# Shaping a minibinder against the toxin RelE

A leucine on a helix of RelE, an addiction module toxin from Actinomycetes, lies at the centre of this site, with a proline, glutamates and an asparagine nearby. The starting minibinder, 81 residues long, covers it with its second and third helices. All structures and binding outcomes here are computed by a model rather than measured.

Target sequence: MPYIIEIMDGERYTIEIEPEVCLWLENIPAHHYVIAEQKVDRLAENATTLGEPYTRHLGGRLRELRFHLDGNAQRITYWVAPGRRIVLLPVFRKTRMRETAEVERAHAAQAACEARHVPAAEHAVYSRDIKEELR

Starting binder: MPRKVDFSNDTAEEFDREMEYLAGLARSGRFDEFERDAQASIRAVLAKGPADPGTPPSEFFRQLVRLFQEARRLRREAARQ

Co-folded model of the target and the binder:
């Protein structure tokens, strides 16, 4: 007899997004959003197996998701939290001059996130209706 | 003259005042000014470091997401005229 999608549900990680990342996702052009969403979805589906060049370890519990938006290197920092959760932390555009400071900011964000109890993201349902934007 | 954004005290009043200003721009059809000033406010808040959930800076960002979505709808409606 058919068993339905429960096995796939057990493999996907829950994506939690800090409010500043929601603002970033809201403010990028719709075609960039489509790309970013695809990269985040792939991370959620392959959280423990997706490695370089798509992700990189930044030290401690901090990792980064790597991709390009119109030729500009983008990074979304994240950590894999208990309970099959991926928490997206500060986003930055990679440049030589700012990378160290952005990584330090991301470490601070990860530490603050870990020090808090489980996020109340029952509620952090973020979505962007790009179909209306693309019409 | 130049508009000054000041979140020095992290009070709910500071953020509410800014939100009302930004909402006024979006609802009066001044969309480019809205985006410019909203981005400036975002940068000012981010410069203060991470915010705990439920605090005024965190709530301000959540309200901003909703306001950007409202502004996008309003901009589309205006363009149909």
């Amino acid at each position: 007899m058919p068993y339905i999608i429960e096995i796939m549900d057990g493999e996907r990680y829950t994506i939690e997004i800090e409010p500043e990342v929601c603002l970033w996702l809201e403010n990028i052009p719709a075609h960039h959003y489509v790309i970013a969403e695809q990269k985040v979805d792939r991370l959620a589906e392959n959280a423990t197996t997706l490695g370089e060049p798509y992700t990189r370890h930044l030290g401690g519990r901090l990792r980064e998701l790597r991709f390009h938006l119109d030729g500009n290197a983008q990074r979304i920092t994240y950590w894999v939290a208990p309970g099959r959760r991926i928490v997206l932390l500060p986003v930055f555009r990679k440049t030589r001059m700012r990378e160290t400071a952005e990584v330090e900011r991301a470490h601070a964000a990860q530490a603050a996130c870990e020090a808090r109890h489980v996020p109340a993201a029952e509620h952090a349902v973020y979505s962007r209706d790009i179909k209306e934007e693309l019409r | 003259m130049p508009r000054k954004v000041d979140f020095s005290n992290d009070t709910a009043e500071e953020f509410d005042r800014e939100m009302e200003y930004l909402a006024g721009l979006a609802r009066s059809g001044r969309f480019d000014e809205f985006e410019r000033d909203a981005q400036a406010s975002i940068r000012a808040v981010l410069a203060k470091g991470p915010a705990d959930p439920g605090t005024p800076p965190s709530e301000f960002f959540r309200q901003l997401v909703r306001l950007f979505q409202e502004a996008r709808r309003l901009r589309r409606e205006a363009a149909r005229q």

Each round edits the working design, meaning the best so far, and is compared with it. Edits carry forward only where stated.

## Round 1: Pro53Gln/Phe68Tyr

The binder's loop residue Pro53 rests on target Arg116, and its Phe68, in helix 3, lies against Leu23, Glu26 and Asn27. What happens when both become more polar?

Predicted binding is reduced, and the model cannot place the binder with confidence. Glutamine may loosen the loop, or the tyrosine hydroxyl may fit poorly, but the pair does not separate these possibilities.

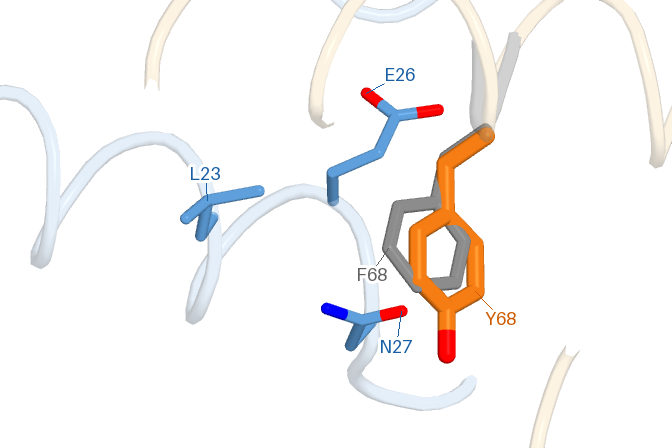
Phe68Tyr, overlaid on the earlier pose, with the old side chain gray, the new one orange and target Leu23, Glu26 and Asn27 blue. The close-ups each come from a single predicted structure, whose polar contacts are dashed; the text follows the consensus of the predictions, so the two can differ.

## Round 2: Gln69Asn

Gln69, in binder helix 3, hydrogen bonds to target Glu26 and the backbone of Ser127. How does a shorter amide fare?

The calculation strongly disfavors it and gives no reliable pose. With one methylene fewer, asparagine probably cannot reach both partners.

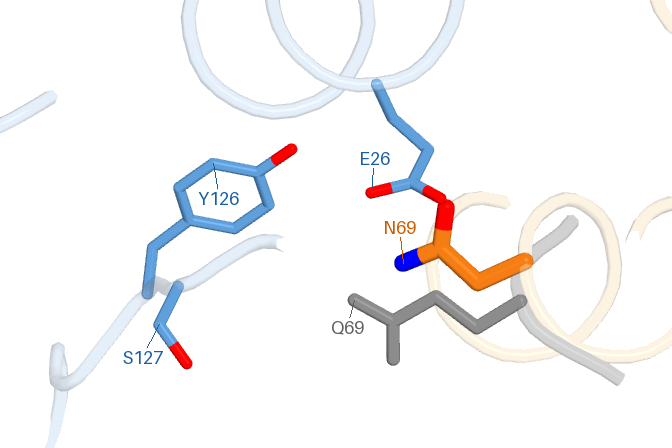
Gln69Asn, overlaid on the earlier pose, beside target Glu26, Tyr126 and Ser127.

## Round 3: Ile42Leu

From helix 2, binder Ile42 presses against target Leu23. What does its isomer leucine do there?

The variant is less likely to bind, by the model, and its placement is uncertain. Both side chains are similarly hydrophobic, so shape is the likelier cause.

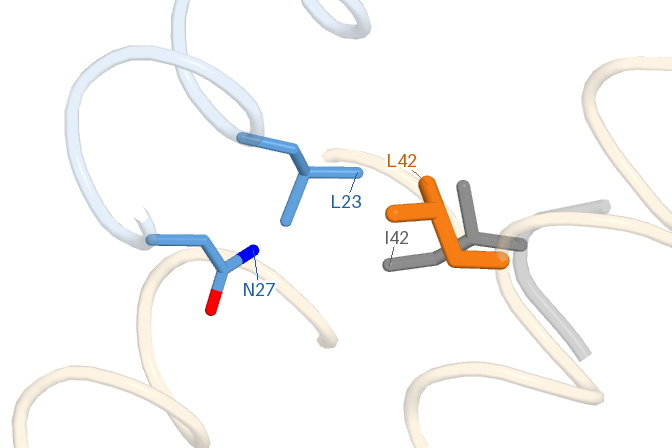
Ile42Leu, overlaid on the earlier pose, near target Leu23 and Asn27.

## Round 4: Gln69Ala

What follows when binder Gln69, which links target Glu26 and Ser127, is cut back to a methyl group?

The modelled interaction gets weaker, with no dependable pose. Alanine's side chain cannot hydrogen bond, which plausibly accounts for the loss, though not for its being milder than with asparagine.

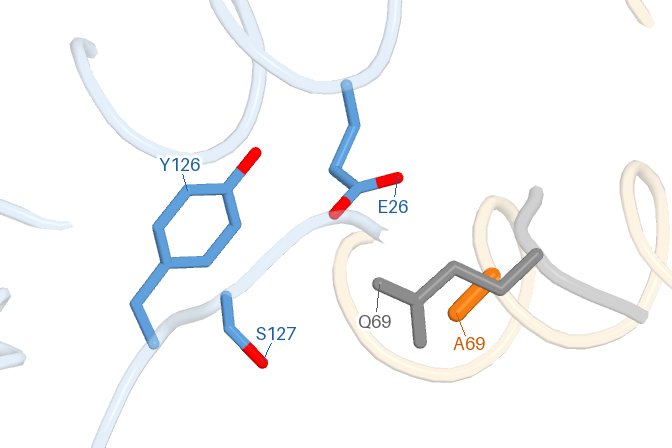
Gln69Ala beside target Glu26, Tyr126 and Ser127.

## Round 5: Leu64Ile

Binder Leu64 meets target Leu23 from helix 3. What is the effect of moving its branch closer to the backbone?

The edit is expected to hurt badly, and no clear arrangement of the complex emerges. Isoleucine suits helices less well than leucine and may also fit poorly against Leu23.

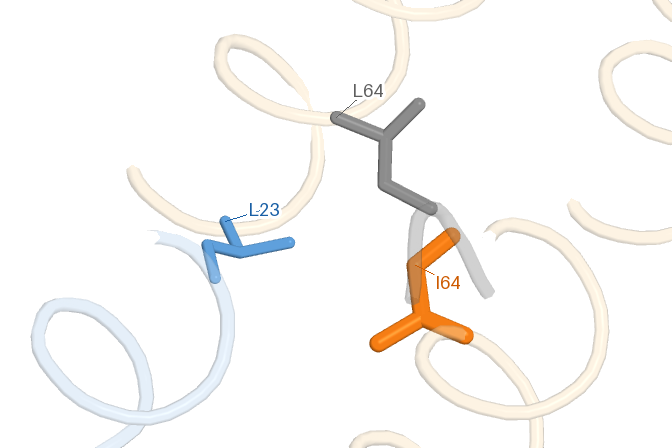
Leu64Ile next to target Leu23.

## Round 6: Phe61Trp/Val65Ile

In binder helix 3, Phe61 covers target Pro19, Glu20 and Leu23, while Val65 sits among Cys22, Leu23 and Tyr126. How does the site respond when both grow?

Predicted binding drops, and the binder's position is unresolved. Crowding near Leu23 is a reasonable guess, though either edit could be responsible.

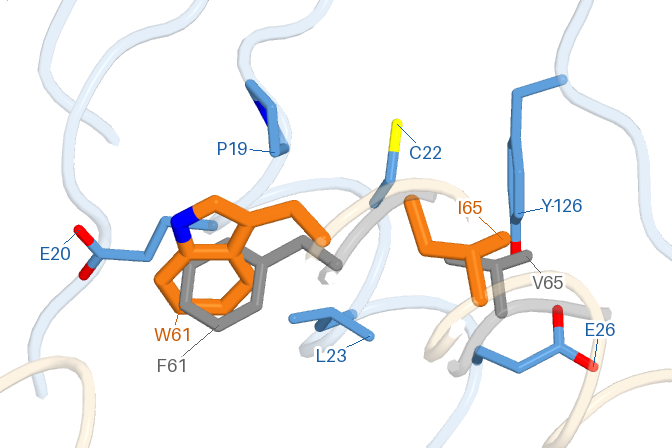
Phe61Trp/Val65Ile among target Pro19, Glu20, Cys22, Leu23 and Tyr126.

## Round 7: Leu46Asn/Gln69Arg

Leu46, in binder helix 2, leans on target Glu20, and binder Gln69 bonds to Glu26 and Ser127. What comes of an amide at the first position and a positive charge at the second?

The pair is disfavored by the calculation, leaving no trustworthy pose. Arginine could attract Glu26 yet be too long for glutamine's place, while asparagine gives up nonpolar surface.

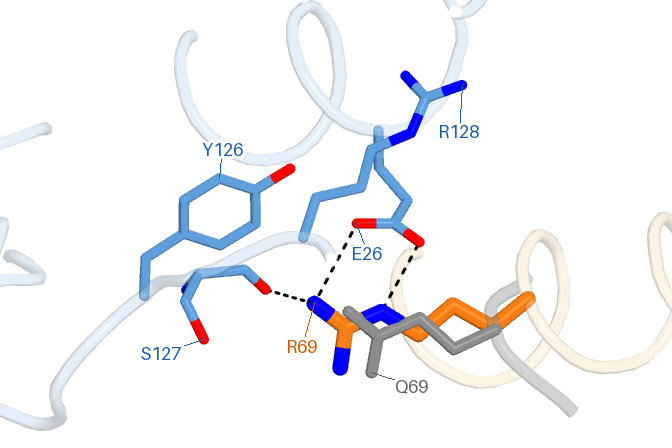
Gln69Arg near target Glu26, Tyr126, Ser127 and Arg128.

## Round 8: Ser58Tyr/Val65Ala

Ser58, in binder helix 3, only grazes target Pro19, whereas binder Val65 contacts Cys22, Leu23 and Tyr126. What if the first grows and the second shrinks?

Predicted binding is essentially unchanged, so the working design stays. Tyr58 settles against Pro19, and binder Arg76 gains a salt bridge to target Glu132, but Ala65 reaches only Leu23. A gain and a loss may be cancelling.

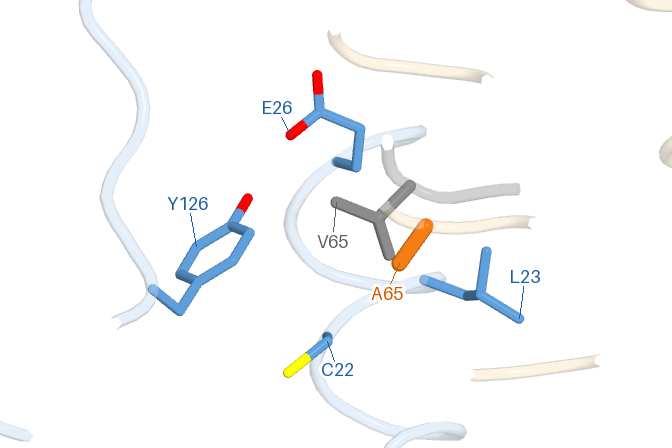
Val65Ala with target Cys22, Leu23, Glu26 and Tyr126.

## Round 9: Phe61Leu/Arg62Ile

Binder Phe61 spans target Pro19, Glu20 and Leu23, and its neighbour Arg62 also touches Pro19. How do two smaller, aliphatic side chains compare?

The modelled interaction gets stronger, and both edits enter the working design. Leu61 keeps Pro19 and Leu23 but leaves Glu20, while Ile62 lies against Pro19. Compact nonpolar groups may suit the proline ring better, although neither edit can be credited alone.

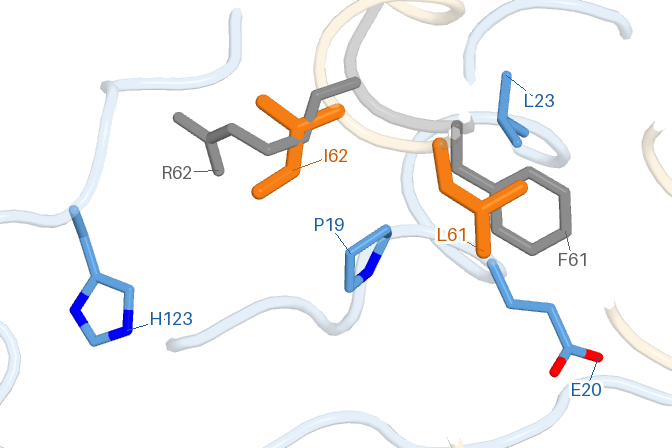
Phe61Leu/Arg62Ile around target Pro19, Glu20, Leu23 and His123.

## Round 10: Ala51Val/Gln69Leu

Ala51, in the binder's loop, has no consistent target contact, while its Gln69 bonds to target Glu26 and Ser127. What does greater hydrophobicity at both positions do?

By the model, this variant is far less likely to bind, and it has no settled pose. Leucine's inability to replace the amide's hydrogen bonds is the likelier cause, but valine may contribute.

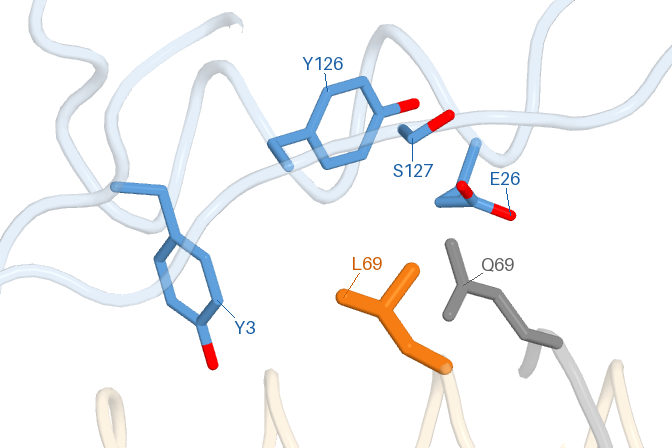
Gln69Leu with target Tyr3, Glu26, Tyr126 and Ser127.

## Round 11: Pro53Asp

Binder Pro53 lies against target Arg116. What happens with a negative charge in its place?

Aspartate is expected to hurt, and the pose is too uncertain to show a salt bridge. Glutamine here was also part of a disfavored pair, so proline's stiffness or packing may matter more than charge.

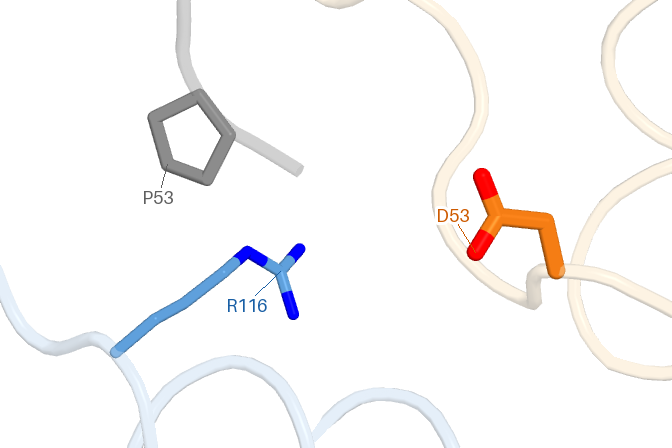
Pro53Asp, overlaid on the earlier pose, near target Arg116.

## Round 12: Ser58Tyr

Binder Ser58 still only brushes target Pro19. How does tyrosine fare with binder Val65 left in place?

Predicted binding is greatly improved, and Tyr58 joins the working design. It rests on Pro19, and the salt bridge from binder Arg76 to target Glu132 appears again. Aromatic rings pack well against proline, a likely source of the gain. Val65Ala may therefore have masked a benefit in round 8, though binder positions 61 and 62 have changed since.

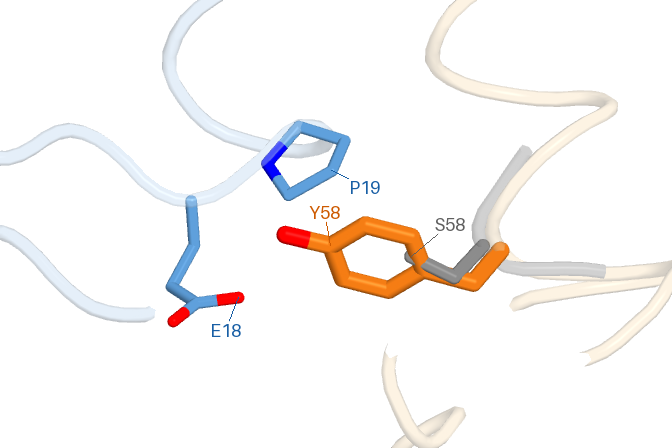
Ser58Tyr beside target Glu18 and Pro19.

## Round 13: Leu61Phe/Phe68His

Binder Leu61 touches target Pro19 and Leu23, and binder Phe68 now touches Leu23 and Asn27. What results from restoring phenylalanine at 61 and putting histidine at 68?

The modelled interaction gets much weaker. Phe61 regains target Glu20, while His68 leaves Leu23 to contact Glu26 and hydrogen bond to Asn27. Binder Gln39 also bonds to Asn27, and binder Pro50 trades target Ala108 for Arg105. The new hydrogen bonds apparently cannot offset uncovering Leu23, restoring the larger ring at 61, or both.

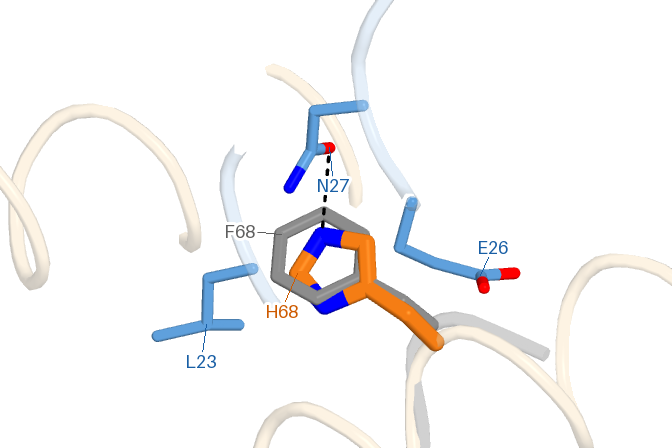
Phe68His with target Leu23, Glu26 and Asn27.

## Round 14: Val65Tyr/Arg72Tyr

Binder Val65 nestles among target Cys22, Leu23 and Tyr126. Further along helix 3, Arg72 forms salt bridges with target Glu26 and Glu133 and bonds to the Glu26 backbone, close to the like charge of Arg128. What does tyrosine do at both positions?

Predicted binding falls sharply, and the model finds no convincing placement. Tyrosine may be too bulky at 65, and it lacks the charge for salt bridges at 72.

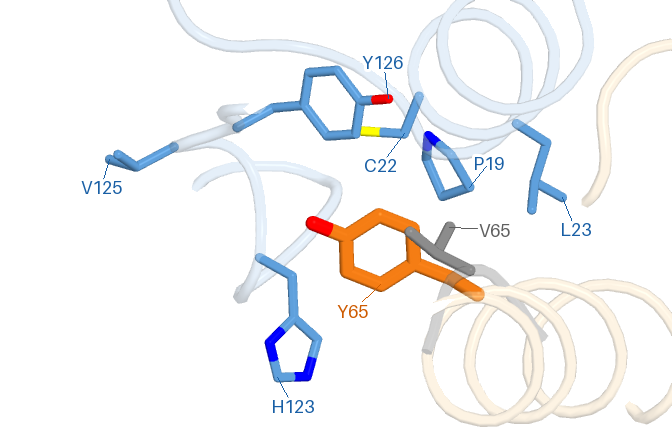
Val65Tyr among target Pro19, Cys22, Leu23 and Tyr126.

## Round 15: Gln69Leu

What does leucine alone do in place of binder Gln69, the partner of target Glu26 and Ser127?

It is heavily disfavored by the calculation. Leu69 only skims target Glu26, Tyr126 and Ser127. The binder's Val65 loses Tyr126, its Arg72 stops packing against Glu133, and its Arg76 loses the Glu132 salt bridge. New contacts from binder Gln39, Tyr58 and Val65 to target Asn27, Glu18 and Pro19, respectively, do not compensate. Glutamine's reach and hydrogen bonds together seem to anchor this stretch of helix.

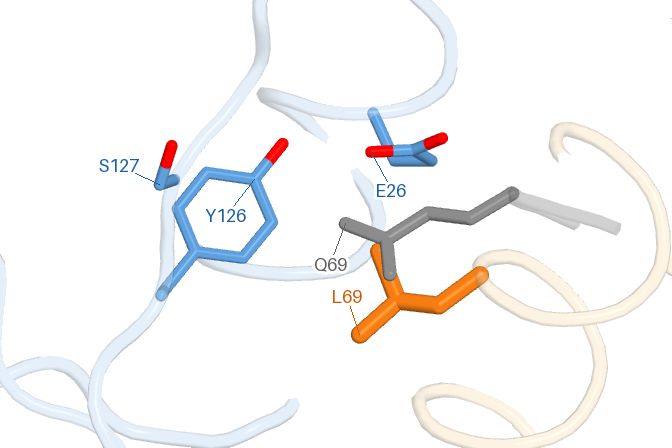
Gln69Leu beside target Glu26, Tyr126 and Ser127.

## Round 16: Leu46Ser/Phe68His

Binder Leu46 rests on target Glu20, and binder Phe68 on Leu23 and Asn27. How do smaller, polar replacements perform?

The model rates the variant much less likely to bind. Ser46 hardly reaches target Glu20 or Arg105, and His68 contacts Glu26 and bonds to Asn27 but again leaves Leu23. Lost nonpolar packing fits both histidine variants, although neither isolates that edit.

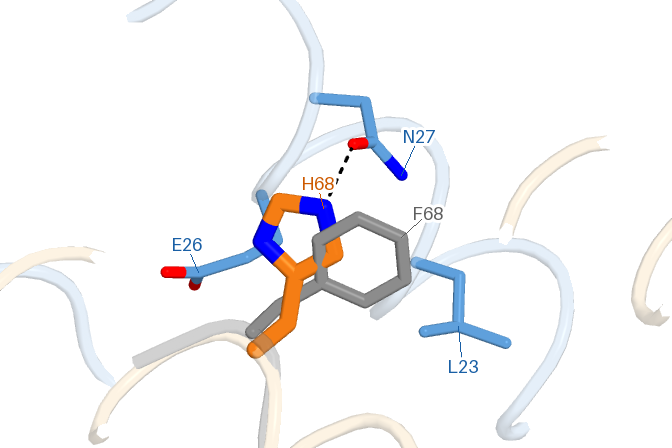
Phe68His near target Leu23, Glu26 and Asn27.

## Round 17: Ile42Lys/Leu46Ile

In binder helix 2, Ile42 meets target Leu23 and Leu46 meets Glu20. What do lysine and isoleucine bring to these positions?

The calculation favors the pair, and both edits are kept. Lys42 stays against Leu23 and adds a hydrogen bond to target Asn27. Ile46 retains Glu20, while binder Arg76 loses its salt bridge to target Glu132. Unlike the leucine tried at 42, lysine offers a polar tip on a nonpolar stem, which may explain the gain, though Ile46 could share the credit.

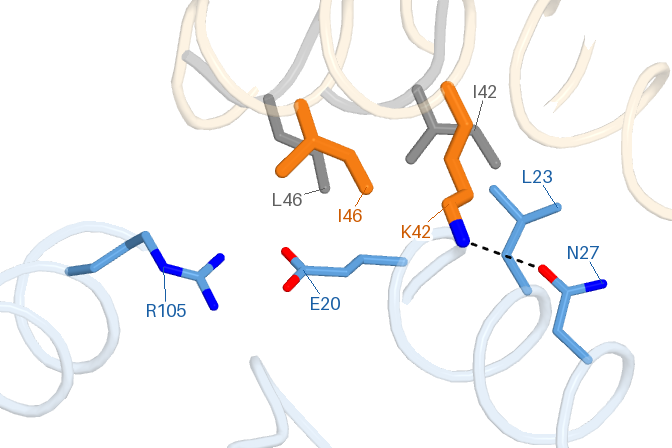
Ile42Lys/Leu46Ile with target Glu20, Leu23, Asn27 and Arg105.

## The best design and what RelE wants

The best design carries Ile42Lys/Leu46Ile/Ser58Tyr/Phe61Leu/Arg62Ile and is, by the model, far more likely to bind than the start, with a confidently predicted interface.

Final sequence: MPRKVDFSNDTAEEFDREMEYLAGLARSGRFDEFERDAQASKRAVIAKGPADPGTPPYEFLIQLVRLFQEARRLRREAARQ

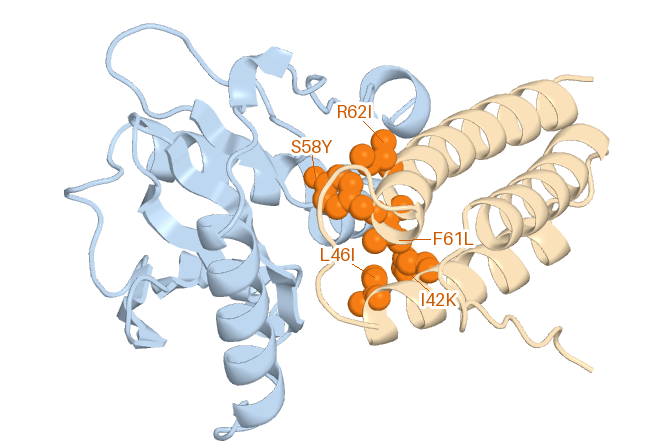
The whole final complex, with the target pale blue, the binder pale orange and side chains that differ from the start as orange spheres.

The predictions favor a closely fitted nonpolar cover for target Leu23 and Pro19. The binder's Leu61, Leu64, Val65 and Phe68 surround the leucine, while its Tyr58, Leu61 and Ile62 meet the proline. The aromatic ring at 58 has the clearest evidence as a single improvement.

Around that core, they favor polar groups with suitable reach: binder Gln69 for target Glu26 and Ser127 and, on evidence from paired edits only, Arg72 for Glu26 and Glu133 and Lys42 for Asn27. An aliphatic side chain at binder position 46 and proline at 53 supply the packing against target Glu20 and Arg116.

The predictions argue against shortening Gln69 or making it nonpolar, putting aspartate at 53, and treating leucine and isoleucine as interchangeable at 42 or 64. Less directly, they discourage extra bulk at 61 and 65 and more polar side chains at 46 and 68.